Target, a glutaredoxin family protein from Candidatus Saccharibacteria: MNAAKNITVYTTSSCAYCVMVKKWLSAKGRMFQEVNLDDAPNERQRLYQMSGQLTVPVTVVSDASGRQDITVGWNPAKLAAALAD

Starting binder, a nanobody (VHH): EVQLAESGGGLVEPGGSLRLSCAASGRTSSIQSMGWGRQAPGKQRELVATITRDGEIFYVDSVKGRFTISRDNAKNTVYLQMNSLKPEDTAVYYCNAVQDLGGGQYRRSWGQGTQVTVSS

A model of the two together, with the target as the first chain:
Amino acid sequence: MNAAKNITVYTTSSCAYCVMVKKWLSAKGRMFQEVNLDDAPNERQRLYQMSGQLTVPVTVVSDASGRQDITVGWNPAKLAAALAD
Amino acid sequence: EVQLAESGGGLVEPGGSLRLSCAASGRTSSIQSMGWGRQAPGKQRELVATITRDGEIFYVDSVKGRFTISRDNAKNTVYLQMNSLKPEDTAVYYCNAVQDLGGGQYRRSWGQGTQVTVSS
Repeated sequence: MNAAKNITVYTTSSCAYCVMVKKWLSAKGRMFQEVNLDDAPNERQRLYQMSGQLTVPVTVVSDASGRQDITVGWNPAKLAAALAD
Repeated sequence: EVQLAESGGGLVEPGGSLRLSCAASGRTSSIQSMGWGRQAPGKQRELVATITRDGEIFYVDSVKGRFTISRDNAKNTVYLQMNSLKPEDTAVYYCNAVQDLGGGQYRRSWGQGTQVTVSS
């Protein structure tokens, strides 16, 4: 079991890099919550508050203390670093 | 890294006011937003107010018109002026900051919290 970290991926319906992030996480055996901004437009403000921009994918890795590591875009090296124990 | 120190919590009667302060120290030049969240017992933490580096401000609907976030740029300090307080505002209030780490990486960090209790 990989750590108590929670993973949320912000996506849109027409987003190739979002598919890559989701496939990468699944290949690593990681469960994640998906927030599709086309279905939840109020979440766009939350995304902007986190990263100052609205581009997806955005992957949020939260630890037990509430600290969040936020990766914008498809970046497997940074995603792997955020997931490391 | 960034450290956050909250102050200004306390016990207040309904309708009263409190002013929270949060001072950031450490690598403060990387901060792209600061703000406040709160967590009542048995509930999830919620963002309450955020001010960005460019001055854009966001509030959760339940506090609009009653709470005001502001920033002292010289001191890397944000304030939350809480007016017309209600018992449902009772919570631990946590300062947070989001750092821009470069290369599309951001980090949200939280302070230790300050208790606000609104009761008769």

The site includes a helix bearing target Y48 to S51, a strand running from target G66 to V72, and nearby K78. The nanobody's CDR1 and CDR2 loops meet the helix, while CDR3 pairs with the strand backbone to backbone. Numbering is sequential along each chain, not by an antibody scheme.

All structures and binding effects here are computed, not measured, and may be mistaken. Each step makes substitutions in the parent, the best binder design so far.

## Step 1: Y106K

Binder Y106, in CDR3, rests against target S51, I70 and V72 and hydrogen-bonds to the S51 and I70 backbones. What does Y106K do?

Result: Predicted binding is weaker, so the starting design remains the parent. Lysine loses the V72 contact and the S51 bond, and binder Q32 loses its bond to target M50. These losses probably explain the drop.

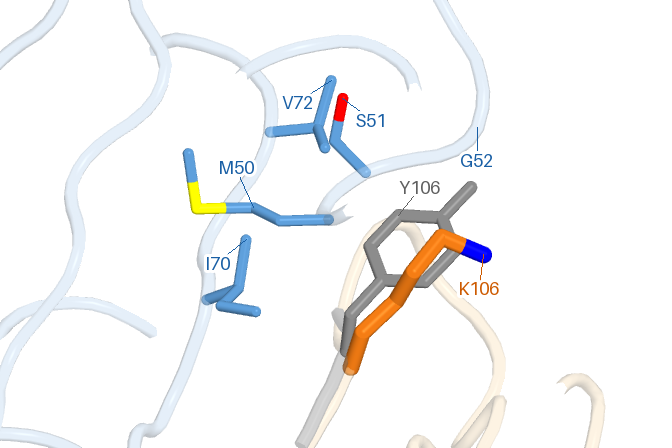
Y106K, with the old side chain in gray, the new one in orange, and target residues including S51, I70 and V72 in blue. These views use one predicted model apiece and draw its polar contacts as dashes; only those that persist from model to model count as bonds in the text.

## Step 2: E56R + V98I

Binder E56, in CDR2, only grazes target Y48, as V98 in CDR3 does target Q49 and M50. How does E56R + V98I fare?

Result: It scores above the parent and replaces it. R56 packs against Y48 and hydrogen-bonds to it, and the larger I98 reaches M50, although binder T50 loses its bond to Q49. Either substitution could be helping through closer contact with the helix.

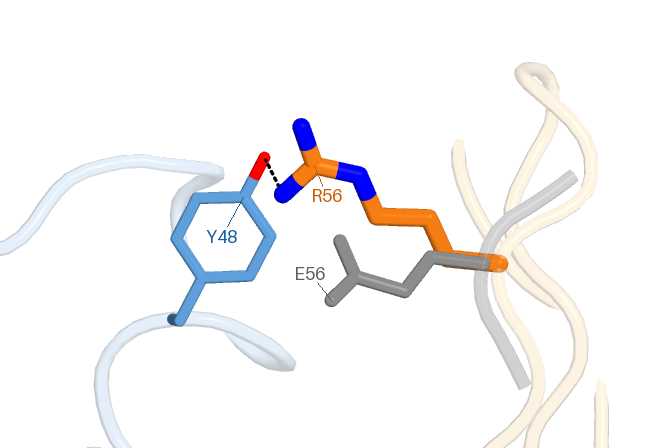
E56R beside target Y48.

## Step 3: T50D

Binder T50, in CDR2, now touches target Q49 without a hydrogen bond. What follows from T50D?

Result: Predicted binding is stronger, and D50 is carried forward. Aspartate keeps the contact and hydrogen-bonds to Q49, while binder F58 slips off target Y48. A carboxylate is a good acceptor for a glutamine amide, which likely accounts for the gain.

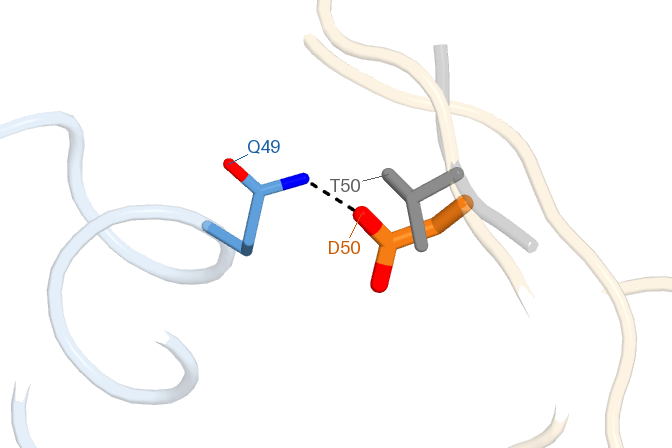
T50D beside target Q49.

## Step 4: S33H + Y106G

Binder S33, in CDR1, hardly meets target Q49, whereas Y106 lies against target S51, I70 and V72. How does S33H + Y106G compare with the parent?

Result: It is a far poorer predicted binder and is dropped. The nanobody cannot be placed reliably, so its new contacts are unknown. Glycine removes a packing side chain and may loosen CDR3, but histidine could also contribute.

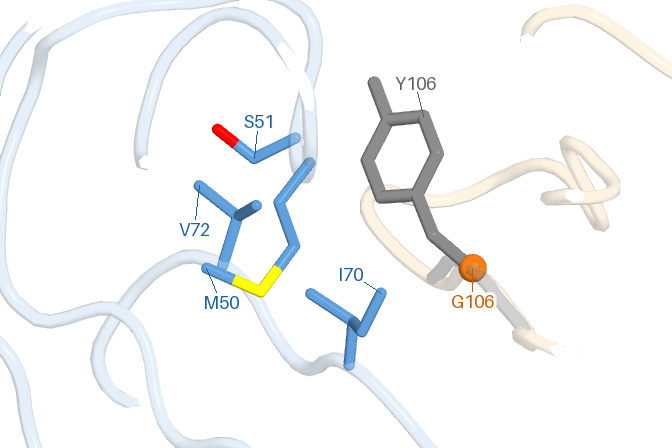
Y106G with target M50, S51, I70 and V72.

## Step 5: Y106H + R108K

Binder Y106 bridges the target's helix and strand, and R108, also in CDR3, packs against target Q68 and bonds to it through backbone and side chain. What is the effect of Y106H + R108K?

Result: The pair scores far below the parent, and no dependable binding pose emerges. Keeping a ring and a positive charge is apparently not enough, though the two effects cannot be separated.

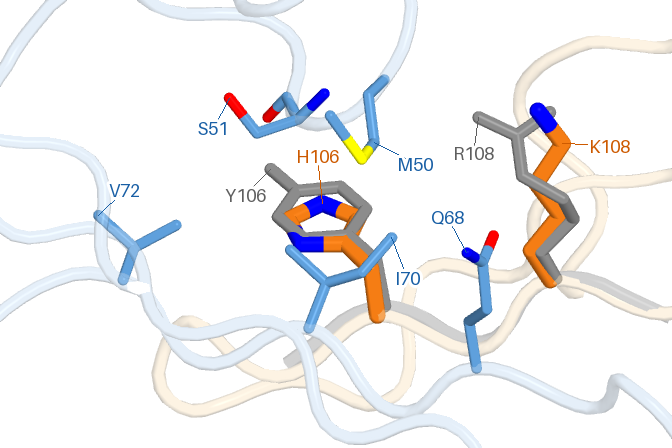
Y106H + R108K with target S51, Q68, I70 and V72.

## Step 6: Q32Y + Y106K

Binder Q32, in CDR1, hydrogen-bonds to the backbone of target Q49 and M50, while Y106 still covers target S51, I70 and V72. Where does Q32Y + Y106K rank?

Result: This is a better predicted binder and becomes the parent. Y32 bonds to the backbone of target Y48, Q49 and G52 and rests on G52. K106 gives up V72 but this time keeps the S51 bond. Since Y106K alone was unfavorable in an earlier parent, tyrosine's fit at the helix end is a plausible explanation, but this step does not isolate it.

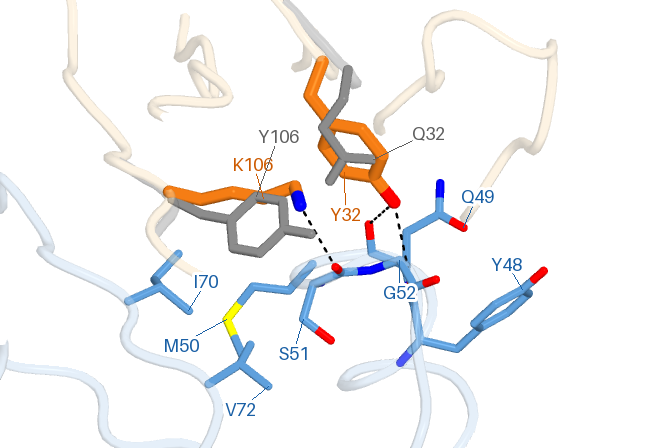
Q32Y + Y106K with target Y48 to G52, I70 and V72.

## Step 7: D50L

Binder D50 touches target Q49 and hydrogen-bonds to it. What happens with D50L?

Result: Predicted binding is much weaker, so D50 stays. Leucine still touches Q49 but cannot bond to it. Binder Y32 loses its bonds to target Q49 and G52, and R56 shifts its bond from the backbone of target Y48 to the side chain. A new salt bridge from binder E1 to target R67 does not compensate. The position appears to need a polar partner for Q49.

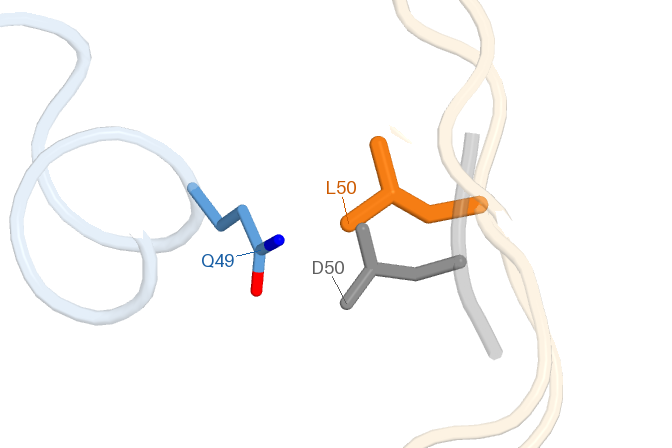
D50L beside target Q49.

## Step 8: R56Y

Binder R56 lies against target Y48 and bonds to its backbone, while its own backbone bonds to target Q49. How does R56Y score?

Result: It scores below the parent. Tyrosine keeps only the Y48 packing, and binder D50 loses its Q49 bond. New bonds form from binder S33 and R108 to Q49 and from binder D54 to Y48, but they seem worth less than the arrangement around arginine.

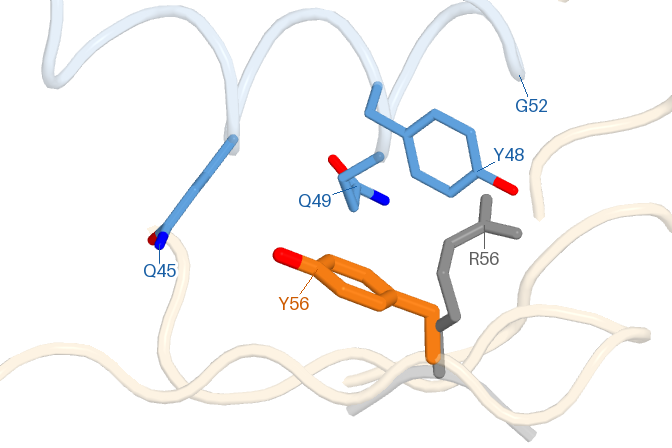
R56Y with target Q45, Y48, Q49 and G52.

## Step 9: T52D + Q105A

Binder T52, in CDR2, just brushes target Q49. Q105, in CDR3, bonds to target T71 and packs against T71 and K78. What does T52D + Q105A do?

Result: The design falls far below the parent. D52 finds no lasting contact and A105 retains only K78, while binder Y32 and R56 lose bonds to the target backbone. Losing T71 may matter, as may adding a negative charge near binder D50.

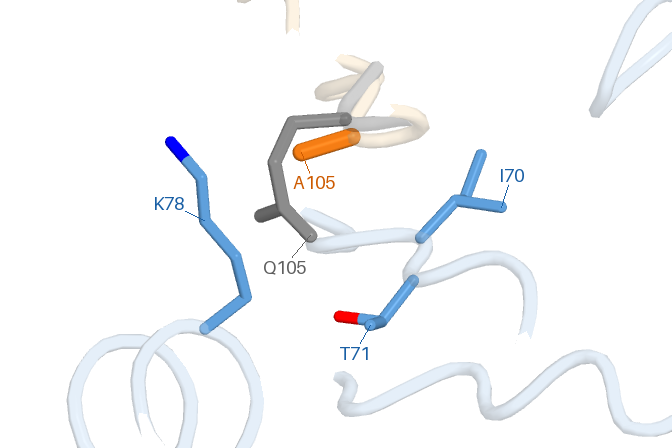
Q105A with target I70, T71 and K78.

## Step 10: Y32N

Binder Y32 sits on target G52 and bonds to the backbone at the helix end. How does Y32N affect predicted binding?

Result: Predicted binding is weaker. N32 makes no persistent contact, and binder K106 loses its bond to target S51. Asparagine can form hydrogen bonds but is probably too short to reach the same partners.

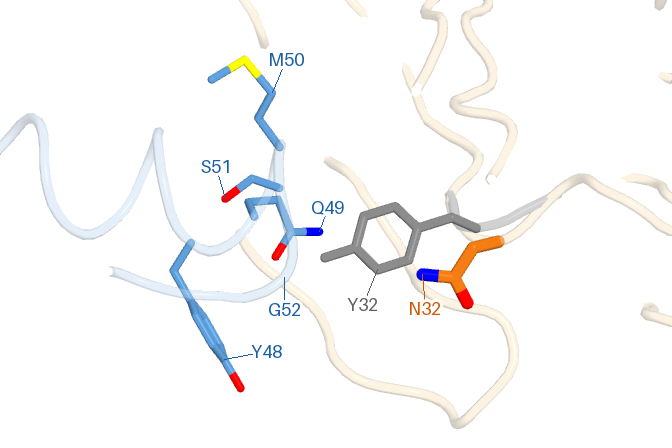
Y32N with target Y48 to G52.

## Step 11: R56N + I98L

Binder R56 engages target Y48 and Q49, and I98 leans on target M50. What comes of R56N + I98L?

Result: A much poorer predicted binder results. L98 still meets M50, but N56 has no stable contact, and binder Y32 and D50 lose hydrogen bonds. The contacts point toward the shortened residue 56, although leucine's different shape may share the cost.

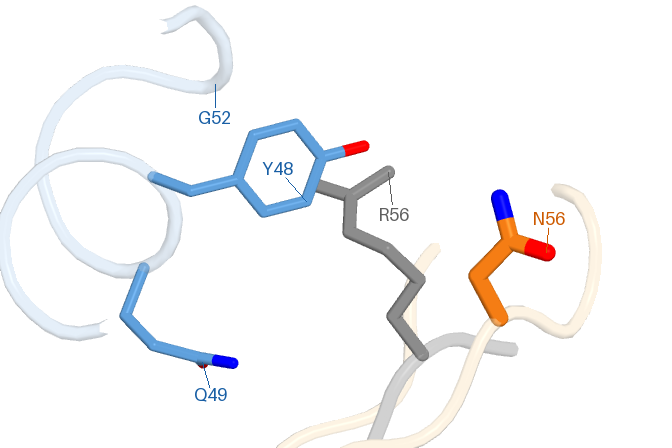
R56N with target Y48, Q49 and G52.

## Step 12: Y32P

Binder Y32 reaches the backbone of target Y48, Q49 and G52. Where does Y32P place the design?

Result: It scores below the parent. Proline holds no steady contact, and binder R56 and K106 lose their bonds to the backbone of target Y48 and S51, respectively. As with asparagine, lack of reach is a likely cause, and proline's side chain also cannot hydrogen-bond.

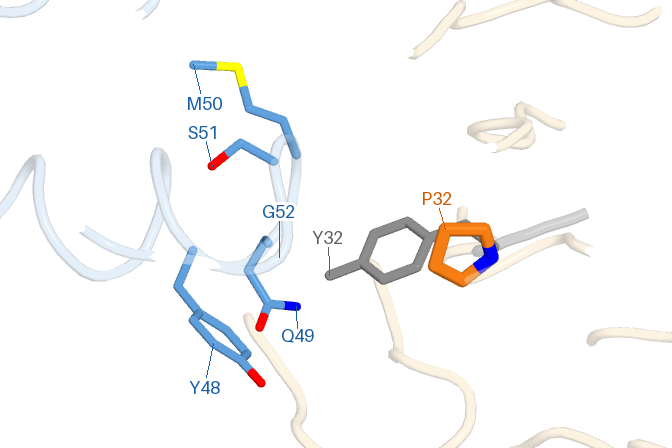
Y32P with target Y48 to G52.

## Step 13: D50T + Q105H

Binder D50 bonds to target Q49, while Q105 bonds to target T71 and touches K78. How does D50T + Q105H fare?

Result: Predicted binding is far weaker. T50 loses steady contact, and H105 trades T71 for a bond and packing with target D69, keeping K78. Binder Y32 and R56 also lose bonds to the helix. The result fits the value of aspartate seen in steps 3 and 7, but histidine's share is unknown.

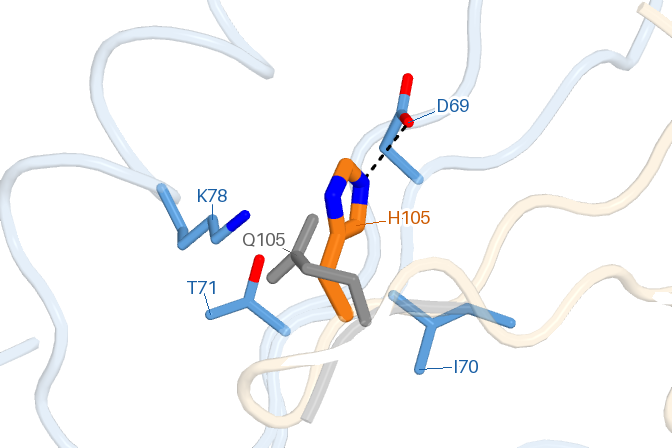
Q105H with target D69, I70, T71 and K78.

## Step 14: R56S + R108N

Binder R56 and R108 pack against and bond to target Y48 and Q68, respectively. What is the effect of R56S + R108N?

Result: The pair scores far below the parent. S56 touches Y48 and bonds to target Q49 but loses the Y48 backbone bond. N108 keeps the Q68 bonds without the packing. Binder T52 and D54 gain helix contacts, while Y32 loses bonds to target Q49 and G52. Short polar side chains may cover too little surface at one or both positions.

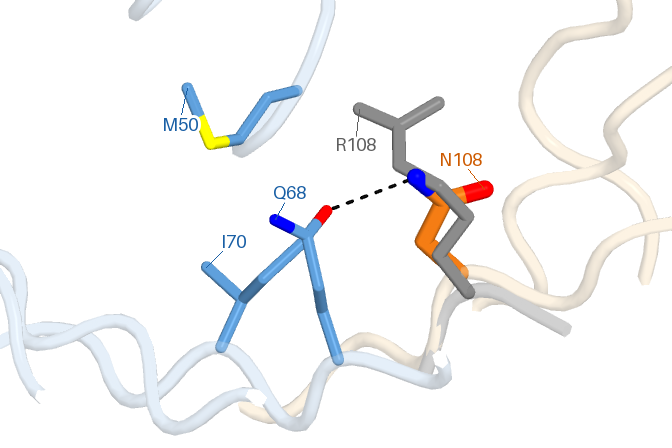
R108N with target M50, Q68 and I70.

## Step 15: Y32F + I98Y

Binder Y32 bonds to the target backbone around G52, and I98 rests against target M50. How does Y32F + I98Y compare?

Result: It is a far poorer predicted binder, with a pose too uncertain to show contacts. Phenylalanine lacks tyrosine's bonding hydroxyl, and a ring at position 98 may crowd M50. Either could be responsible.

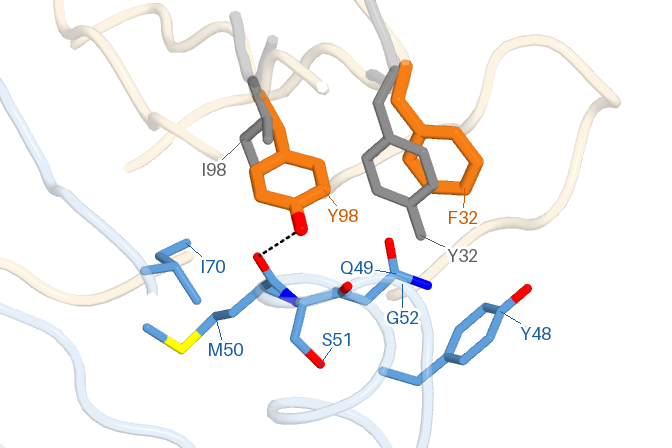
Y32F + I98Y with target Y48 to G52 and I70.

## Step 16: R56L + K106Y

Binder R56 bonds to target Y48 and Q49, and K106 touches and bonds to target S51 and I70. What happens with R56L + K106Y?

Result: Predicted binding is weaker, and neither substitution is kept. Y106 regains target V72, but L56 only packs against Y48, and binder Y32 loses its Q49 bond. The missing helix bonds probably outweigh any benefit from the restored ring.

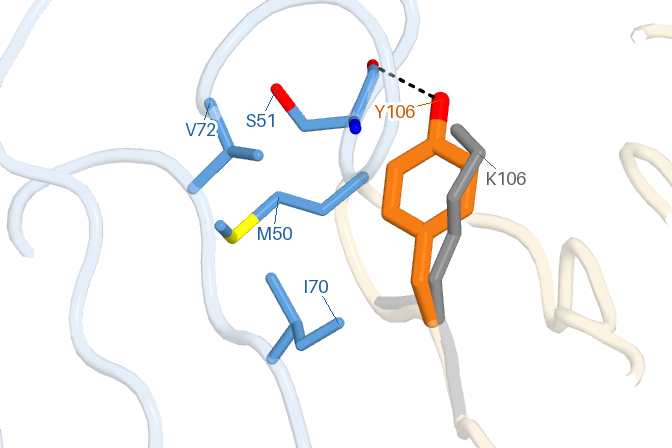
K106Y with target M50, S51, I70 and V72.

## Step 17: I51M + R108K

Binder I51, in CDR2, has only marginal contact with target Q49, while R108 packs against and bonds to target Q68. Where does I51M + R108K rank?

Result: It scores below the parent. M51 stays marginal, and K108 keeps the packing and backbone pairing but loses the side-chain bond to Q68. That loss is a plausible cause, though methionine might have effects within the nanobody.

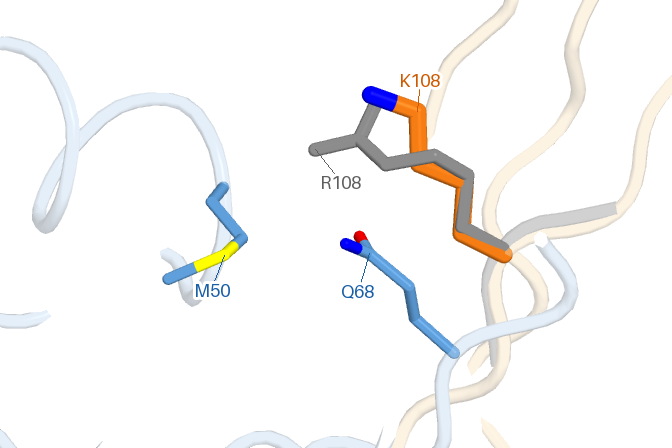
R108K with target M50 and Q68.

## Step 18: R108Q

Binder R108 holds target Q68 through backbone pairing, a side-chain bond and packing. What does R108Q do?

Result: Predicted binding is much weaker, so R108 stays. Glutamine preserves the hydrogen bonds but no longer packs against Q68. Arginine seems to suit this position because it supplies packing and a side-chain bond together, which lysine, asparagine and glutamine do not.

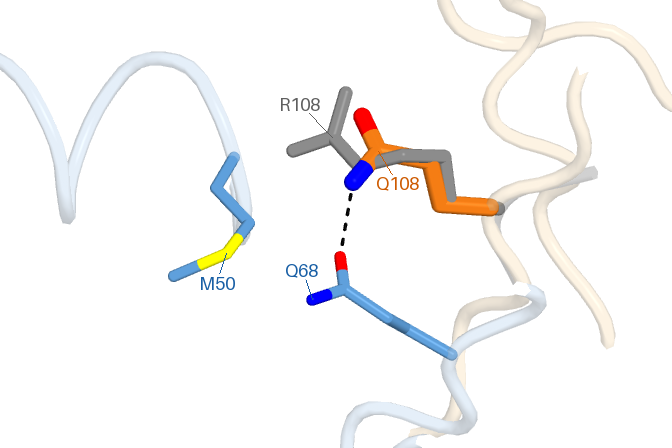
R108Q with target M50 and Q68.

## The final design

The best design comes from step 6 and carries Q32Y + T50D + E56R + V98I + Y106K. It scores far above the starting nanobody, and its interface is predicted with confidence.

Final sequence: EVQLAESGGGLVEPGGSLRLSCAASGRTSSIYSMGWGRQAPGKQRELVADITRDGRIFYVDSVKGRFTISRDNAKNTVYLQMNSLKPEDTAVYYCNAIQDLGGGQKRRSWGQGTQVTVSS

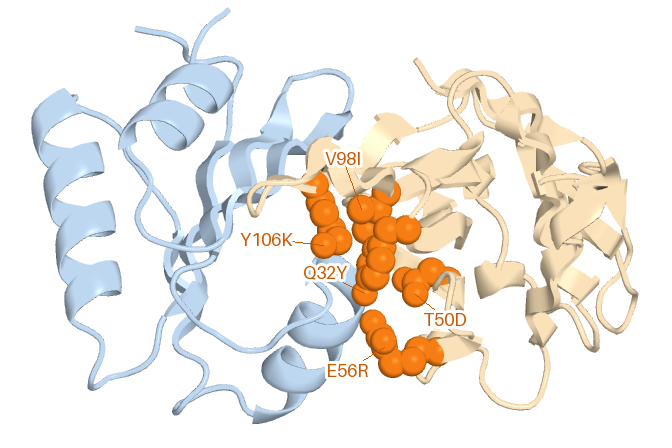
The whole final complex, with the target in pale blue, the binder in pale orange and the side chains that differ from the start as orange spheres.

## What this target wants

Along the target strand, the predictions favor a CDR3 that pairs backbone to backbone, joining binder G104, K106 and R108 to target V72, I70 and Q68. Arginine is the best residue tried at 108. Binder Q105 bonds to target T71, though it was only replaced alongside other substitutions. Position 106 accommodates tyrosine or lysine against target S51 and I70, with no evidence that lysine itself is better. Binder R107 forms a salt bridge with target D69, and framework W110 meets target G66, but neither was varied.

At the helix, the predictions favor side chains with the reach and polarity to hydrogen-bond: binder Y32 for the backbone around target G52, D50 for target Q49 and R56 for target Y48. Binder I98 and F58 add packing against target M50 and Q49, although their separate contributions are untested.

The predictions argue against short side chains at binder position 32, leucine at 50, and giving up arginine at 56 or 108. Glycine or histidine at 106 and tyrosine at 98 are also suspect, though each appears only in a pair. Even a conservative substitution can weaken predicted binding if it keeps a hydrogen bond but loses the packing, or the reverse.